# Antibody substitutions against a Methanobrevibacter UPF0147 family protein

A site built from helices and loops posed a mixed chemical problem: an antibody had to cover hydrophobic side chains while accommodating the acids, amides and hydroxyls beside them. The target was a UPF0147 family protein from Methanobrevibacter sp., and the binder was an antibody Fv. All structures and effects on binding were computed, and none was measured.

Target sequence: MSSQIDEVCEILDYIADNNTVPRNIREAAGDSSNLLKDEEQDQSIKISTVLGKLDEISNDPNIPVHARTLIWEVLSKLESI

Starting Fv: VH: QVQLQQSDAELVKPGASVKISCKASGYTFTSNFIHWVKQKPEQGLEWIGYIEMEDGDTKYNEKFKGKATLTADKSSSTAYMQLNSLTSEDSAVYFCKMLNEFYWGQGTTLTVSS VL: DIVMTQSQKFMSTSLGNRVSVTCKASQNIMIVLAWFQQKPGQSPKTLIYSASYRFSGVPDRFTGSGSGTDFTLTINNVQSEDLAEYFCQQSYSTSLTFGGGTKLEIK

A model of the two together, with the target as the first chain:
Amino acid sequence: MSSQIDEVCEILDYIADNNTVPRNIREAAGDSSNLLKDEEQDQSIKISTVLGKLDEISNDPNIPVHARTLIWEVLSKLESI
Amino acid sequence: QVQLQQSDAELVKPGASVKISCKASGYTFTSNFIHWVKQKPEQGLEWIGYIEMEDGDTKYNEKFKGKATLTADKSSSTAYMQLNSLTSEDSAVYFCKMLNEFYWGQGTTLTVSS
Amino acid sequence: DIVMTQSQKFMSTSLGNRVSVTCKASQNIMIVLAWFQQKPGQSPKTLIYSASYRFSGVPDRFTGSGSGTDFTLTINNVQSEDLAEYFCQQSYSTSLTFGGGTKLEIK
Repeated sequence: MSSQIDEVCEILDYIADNNTVPRNIREAAGDSSNLLKDEEQDQSIKISTVLGKLDEISNDPNIPVHARTLIWEVLSKLESI
Repeated sequence: QVQLQQSDAELVKPGASVKISCKASGYTFTSNFIHWVKQKPEQGLEWIGYIEMEDGDTKYNEKFKGKATLTADKSSSTAYMQLNSLTSEDSAVYFCKMLNEFYWGQGTTLTVSS
Repeated sequence: DIVMTQSQKFMSTSLGNRVSVTCKASQNIMIVLAWFQQKPGQSPKTLIYSASYRFSGVPDRFTGSGSGTDFTLTINNVQSEDLAEYFCQQSYSTSLTFGGGTKLEIK
């Protein structure tokens, strides 16, 4: 897939494996990375699904700031696709 | 608004122990990491370790293993650092900080003097 | 351990000028870097997090840039209250490390 998708998945995988990030955020990042890697689904549908999920999480008042900014970076990259 | 309130300054004798507290308030998330940092005059900042408030998991800088013990009381949102076998090298300002929200406590000055 | 290096220990400038404080990481830390300001007798105060995001209440004249290993804090239109020491910190690892600090004087 495109190098932009690879970069996004790298950030998401970092979040998913980072134990300083709350478990619910780690799971969302991991699920999003797995969805973006799934070649059985249409790319525009995968991107819009991930954008919606991550946008919801980035606005959650319980999200810690260090995780929120990484998610913002992912959103910015995905929106440019 | 997030606040980290540390316990008052301590003056203690060599060989004693001290327990410094850090009470966190004003946040709504369920998991938080409280880090402890040492600062001596004219020296840099040294990371001591962290405690995860939810489950009590800890990690220590190898330099501080045996010196520092980190604990937490989840019900009061308070983290503690105990420093043992104090020497003059332990005289410093100790900060707690919240990694997740980038807030620092006000600092606790420890003076170890005979 | 990830070593954070601030090669300039001391910098001097004039009011209204632009100054840049640099910080180098010994390995790729993506954007997981923060900048702090510390005045004598005070606790550190967060200026920048995630390399480029300003913390609440921090004036627009403070900007952060960089990713990977090379990071810069830029102070535009330097004011007298900017007299302080500036530290970088990585939290890419759960074992935090700090730069050695850069003391800014204003003439």

Numbering ran sequentially along each chain, not by an antibody scheme. Each step was made on the baseline, the best design up to that point, and compared with it.

## Step 1

The first step combined heavy E101→W + light I31→N + light Y53→G. Heavy E101 (CDR-H3) had no stable contact, light I31 (CDR-L1) rested on target L70, and light Y53 (CDR-L2) lay against target T69 and W72.

The predicted result was far worse than the baseline, which stayed. No reliable complex emerged. Losing two hydrophobic contacts could explain this, but the substitutions were not separated.

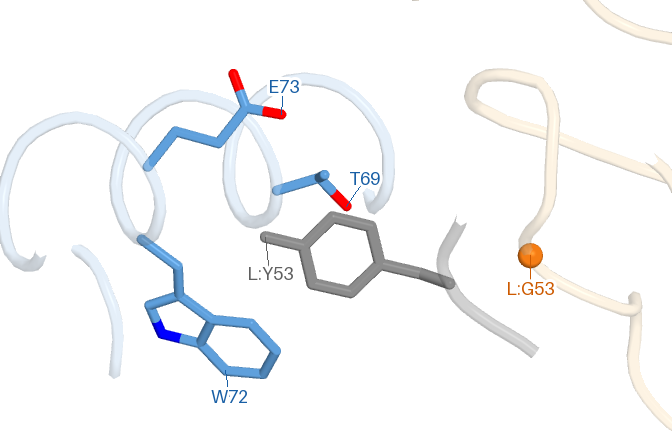
Light Y53→G beside target T69, W72 and E73, with the old side chain gray, the new one orange and target residues blue. These views use one predicted model apiece and draw its polar contacts as dashes; the text counts only contacts that most of the models share.

## Step 2

Next came heavy F29→W + heavy F102→Y + light Y53→T. Heavy F29 (CDR-H1) had touched target N62, heavy F102 (CDR-H3) target V65, and light Y53 target T69 and W72.

Modelled with the target, this variant seemed a much weaker binder and was dropped. Its placement was too uncertain to read contacts. As in step 1, the light Y53 ring was gone, making it a suspect without isolating it.

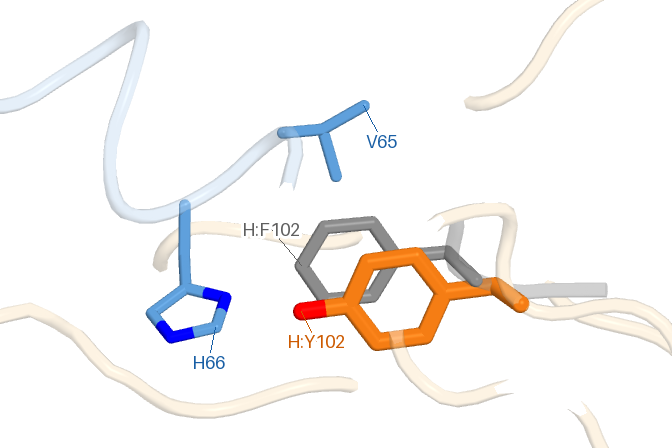
Heavy F102→Y beside target V65 and H66.

## Step 3

This step made heavy S31→N + M53→L + L99→H. S31 (CDR-H1) had grazed target P22, M53 (CDR-H2) had no lasting contact, and L99 (CDR-H3) had grazed target H66.

With these in place, the binder was predicted to outperform the baseline and replaced it. Heavy H99 packed against target T20, heavy N31 brushed the same residue, and heavy L53 stayed clear. A polar ring plausibly suited threonine's methyl and hydroxyl, though this step alone could not assign credit.

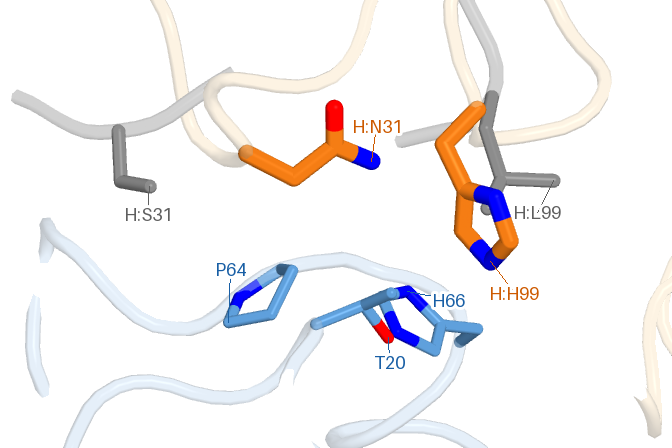
Heavy S31→N + L99→H near target T20, P64 and H66, with the old binder laid onto the new pose.

## Step 4

Heavy H99→N replaced the ring lying against target T20.

The prediction came out worse, and histidine was retained. Asparagine held no steady contact, suggesting that polarity without the ring's reach and surface was insufficient.

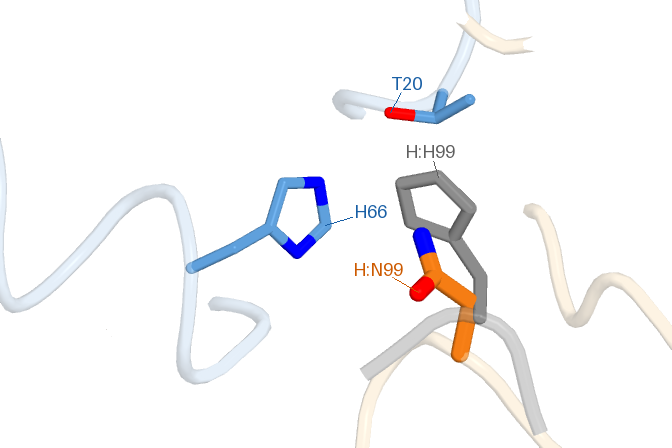
Heavy H99→N near target T20 and H66.

## Step 5

The substitutions were heavy Y50→K + light I31→N + light Y92→R. Heavy Y50 (CDR-H2) had skimmed target N19, and light I31 had contacted target L70 and E73. Light Y92 (CDR-L3) had packed on target Y14 and hydrogen-bonded to it through its own backbone.

The modelled variant appeared far weaker and was set aside. It had no dependable pose. Exchanging three packing side chains for polar or charged ones probably removed too much hydrophobic surface, but no single culprit was established.

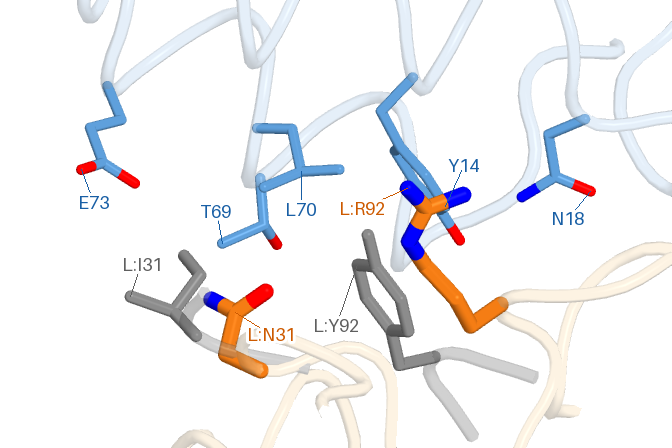
Light I31→N + Y92→R near target Y14, N18, T69, L70 and E73.

## Step 6

Heavy N100→D + E101→P changed two CDR-H3 neighbours, neither of which touched the target consistently in this baseline.

The pair was predicted to beat the baseline and was carried forward. Heavy D100 lightly touched target P64, V65 and H66, and heavy P101 grazed target V65. Proline may have stiffened the loop, while aspartate offered an acceptor for backbone NH groups.

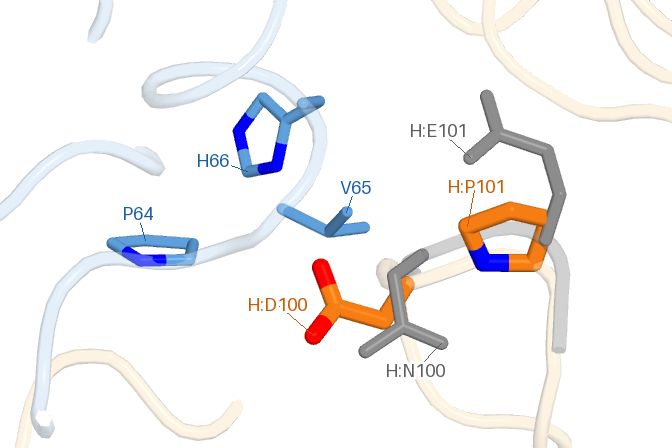
Heavy N100→D + E101→P beside target P64, V65 and H66.

## Step 7

Heavy F33→M altered a CDR-H1 residue that packed against target N19 and T20.

Computed binding was equivalent, so phenylalanine stayed. Methionine kept only the T20 contact, suggesting that a flexible hydrophobic side chain could substitute for the ring.

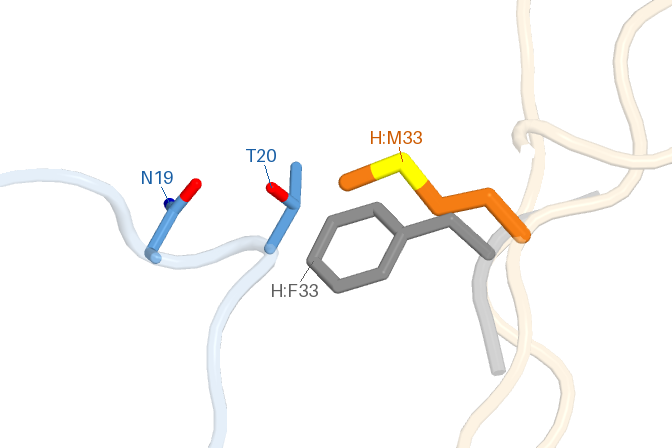
Heavy F33→M beside target N19 and T20.

## Step 8

This step combined heavy N31→S + H99→D + F102→E. N31 had no regular contact, H99 lay on target T20, and F102 lay on target V65.

In the model this seemed a far weaker binder, and it was discarded. None of the new residues held a contact, although heavy D100 gained packing on target P64 and hydrogen bonds to the backbone of V65 and H66. Acids were probably poor replacements for two packing rings, especially against valine.

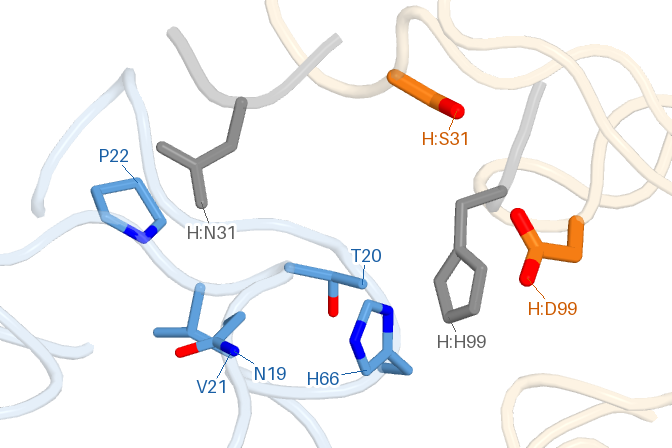
Heavy H99→D + N31→S near target N19, T20, V21, P22 and H66.

## Step 9

Heavy N31→S + H99→L restored two starting residues. N31 had been free of steady contacts, while H99 had covered target T20.

The binder was predicted to fall far short of the baseline, which was kept. Heavy L99 still packed on target T20, heavy S31 grazed it, and heavy D100 gained packing on target P64. The contacts did not explain the loss; histidine's shape or polarity may have mattered.

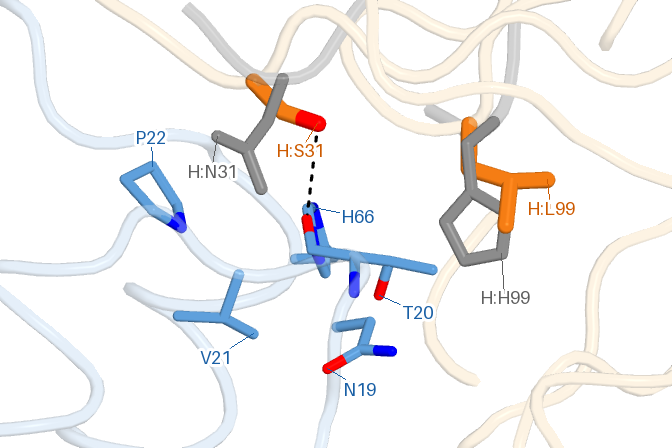
Heavy N31→S + H99→L near target N19, T20, V21, P22 and H66.

## Step 10

Light N28→S + S50→P followed. N28 (CDR-L1) had brushed target E10, and S50 (CDR-L2) had both packed against and hydrogen-bonded to target T69.

The computed outcome was far worse, and neither was adopted. Light S28 lost contact, while light P50 touched target V65 and T69 without the hydrogen bond. Framework residue light Y49 shifted from those two residues to target H66, and heavy F102 left target V65. Proline, lacking a hydroxyl and constraining the backbone, was the likelier cause, though it was not tested alone.

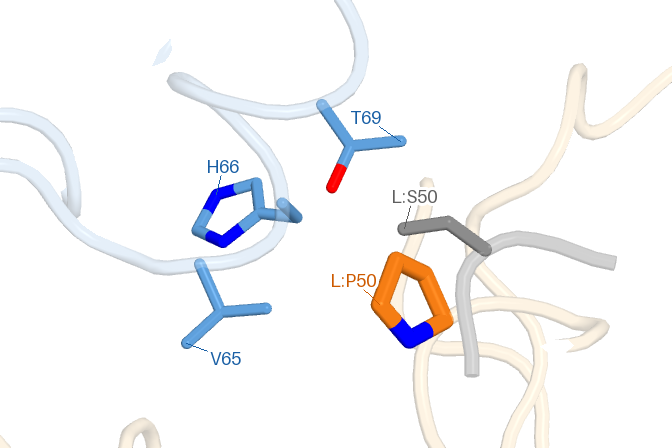
Light S50→P beside target V65, H66 and T69.

## Step 11

The substitutions were heavy H99→N + light M30→L. Heavy H99 had rested on target T20, and light M30 (CDR-L1) had spanned target E10, I11 and Y14.

The modelled variant looked much weaker and was not kept. Heavy N99 again lost contact, and light L30 no longer reached target I11. Heavy D100 gained the same contacts as in step 8. Given step 4, losing histidine probably accounted for at least part of the decline.

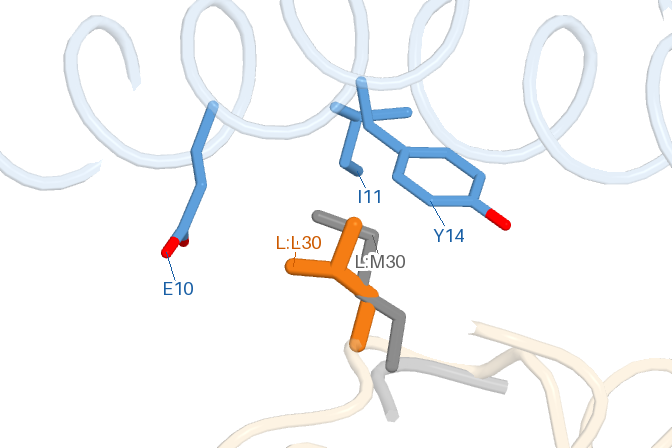
Light M30→L beside target E10, I11 and Y14.

## Step 12

Heavy N31→S was made alone, at a position without a stable target contact.

The binder was predicted to match the baseline, which stood. Serine made no steady contact either. This pointed to heavy H99→L as the source of the loss in step 9, and supported histidine's role in step 3.

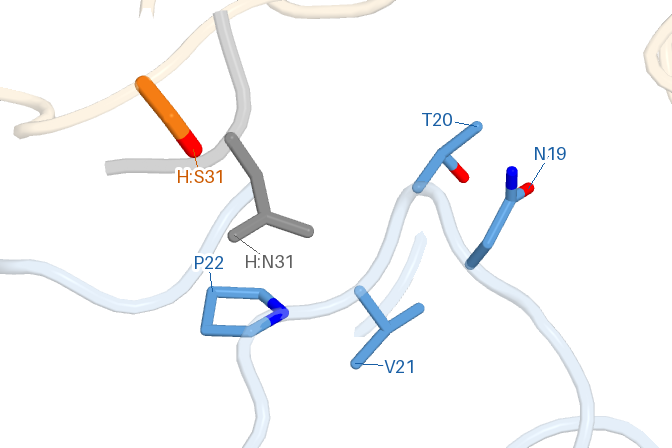
Heavy N31→S near target N19, T20, V21 and P22.

## Step 13

Heavy N31→F put a large aromatic group at the same non-contacting position.

The prediction was about the same, and asparagine remained. Phenylalanine packed against target T20, V21 and P22, so added contact did not guarantee a gain. The position seemed tolerant of very different side chains.

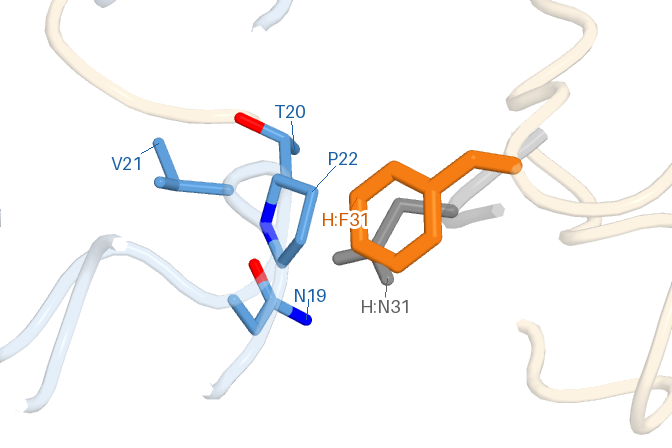
Heavy N31→F near target N19, T20, V21 and P22.

## Step 14

This step made light N28→W + Y53→I. N28 had grazed target E10, while Y53 had packed on target T69 and W72 and hydrogen-bonded to E73.

As modelled, the variant seemed weaker, leaving the baseline unchanged. Light W28 packed on target E10, but light I53 only skimmed target T69. Light M30 and Y49 each lost a contact, while the heavy chain gained hydrogen bonds to target N19 and T20. Isoleucine probably could not replace tyrosine's ring and hydroxyl, although the tryptophan may have contributed.

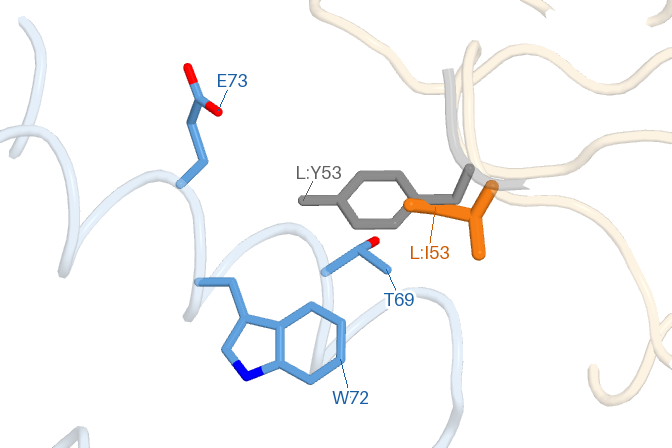
Light Y53→I beside target T69, W72 and E73.

## Step 15

Light M30→L + Y92→F changed two residues that packed on target Y14. M30 had also reached target E10 and I11, and the backbone of Y92 had hydrogen-bonded to target Y14.

With both in place, the binder was predicted to equal the baseline, which was retained. All these contacts survived, and heavy D100 again gained those of step 8. The light Y92 hydroxyl therefore seemed dispensable, and leucine acceptable at light 30 in this combination.

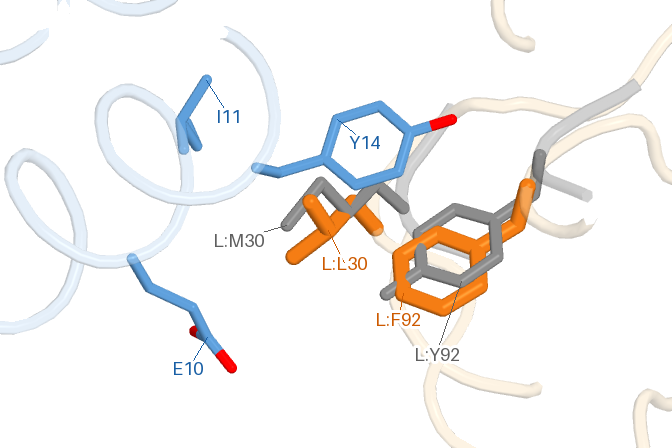
Light M30→L + Y92→F beside target E10, I11 and Y14.

## Step 16

Light F55→H changed a CDR-L2 residue with no persistent target contact.

The computed result was better, and the variant became the baseline. Histidine made no steady contact either. However, heavy T30 (CDR-H1) gained packing on target P22 and a hydrogen bond to the backbone of target N62, and heavy D100 bonded to the backbone of target V65. The effect was presumably indirect, perhaps through loop positioning.

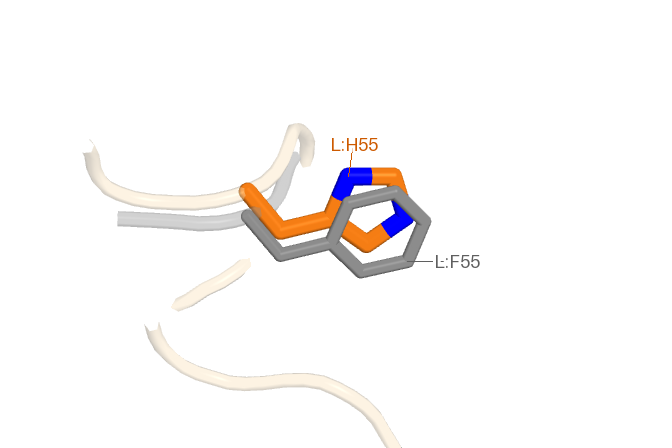
Light F55→H, with no target residue close enough to be drawn.

## Step 17

Heavy P101→D replaced a proline that now packed against target V65.

The modelled variant appeared weaker and was dropped. Aspartate held no contact, and light T94 (CDR-L3) left target T20, although heavy D100 gained a hydrogen bond to target H66. A charged side chain probably suited the valine less well than proline's nonpolar ring.

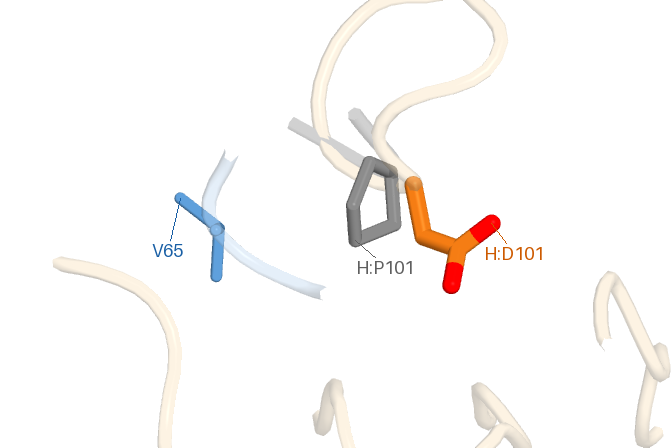
Heavy P101→D beside target V65.

## Step 18

Heavy P101→E returned the starting glutamate in place of the proline on target V65.

The binder was predicted to underperform the baseline, so proline stayed. Glutamate made no stable contact, and the heavy T30 and D100 contacts gained in step 16 disappeared, though heavy H99 picked up target H66. Both acids thus fared worse, consistent with proline providing packing and loop rigidity.

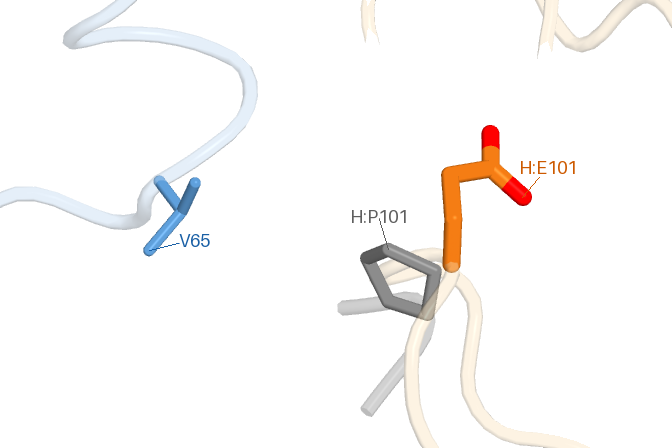
Heavy P101→E beside target V65.

## The resulting design

The best design came from step 16 and carried heavy S31→N + M53→L + L99→H + N100→D + E101→P + light F55→H. It was predicted to bind far better than the starting Fv, with a confidently modelled interface.

Final Fv: VH: QVQLQQSDAELVKPGASVKISCKASGYTFTNNFIHWVKQKPEQGLEWIGYIELEDGDTKYNEKFKGKATLTADKSSSTAYMQLNSLTSEDSAVYFCKMHDPFYWGQGTTLTVSS VL: DIVMTQSQKFMSTSLGNRVSVTCKASQNIMIVLAWFQQKPGQSPKTLIYSASYRHSGVPDRFTGSGSGTDFTLTINNVQSEDLAEYFCQQSYSTSLTFGGGTKLEIK

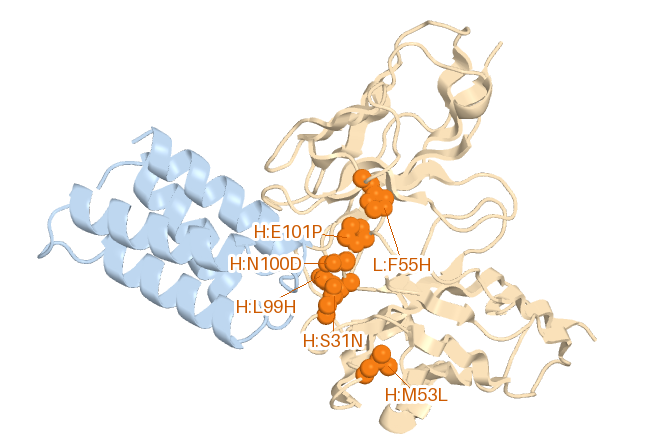
The whole final complex, with the target pale blue, the binder pale orange and side chains that differ from the start as orange spheres.

## What the target wanted from a binder

On the heavy chain, the predictions favored histidine at 99 against target T20, and proline at 101 beside F102 against target V65. Heavy D100 bonded to the target backbone there, but such bonds also appeared in poorer variants. Heavy 33 accepted phenylalanine or methionine, and heavy 31 was permissive.

On the light chain, they favored a hydrophobic side chain at 30 and an aromatic one at 92 around target Y14. The best design also kept light I31 on target L70, Y49 on V65 and T69, S50 bonded to T69, and Y53 across T69, W72 and E73. Support for I31, S50 and Y53, as for heavy F102, came only from combined substitutions. Histidine was favored at light 55 despite lacking direct contact.

The predictions argued against asparagine or leucine at heavy 99 and acids at heavy 101. Less conclusively, they disfavored proline at light 50, removal of the light Y53 ring, and trading several packing residues for polar or charged ones.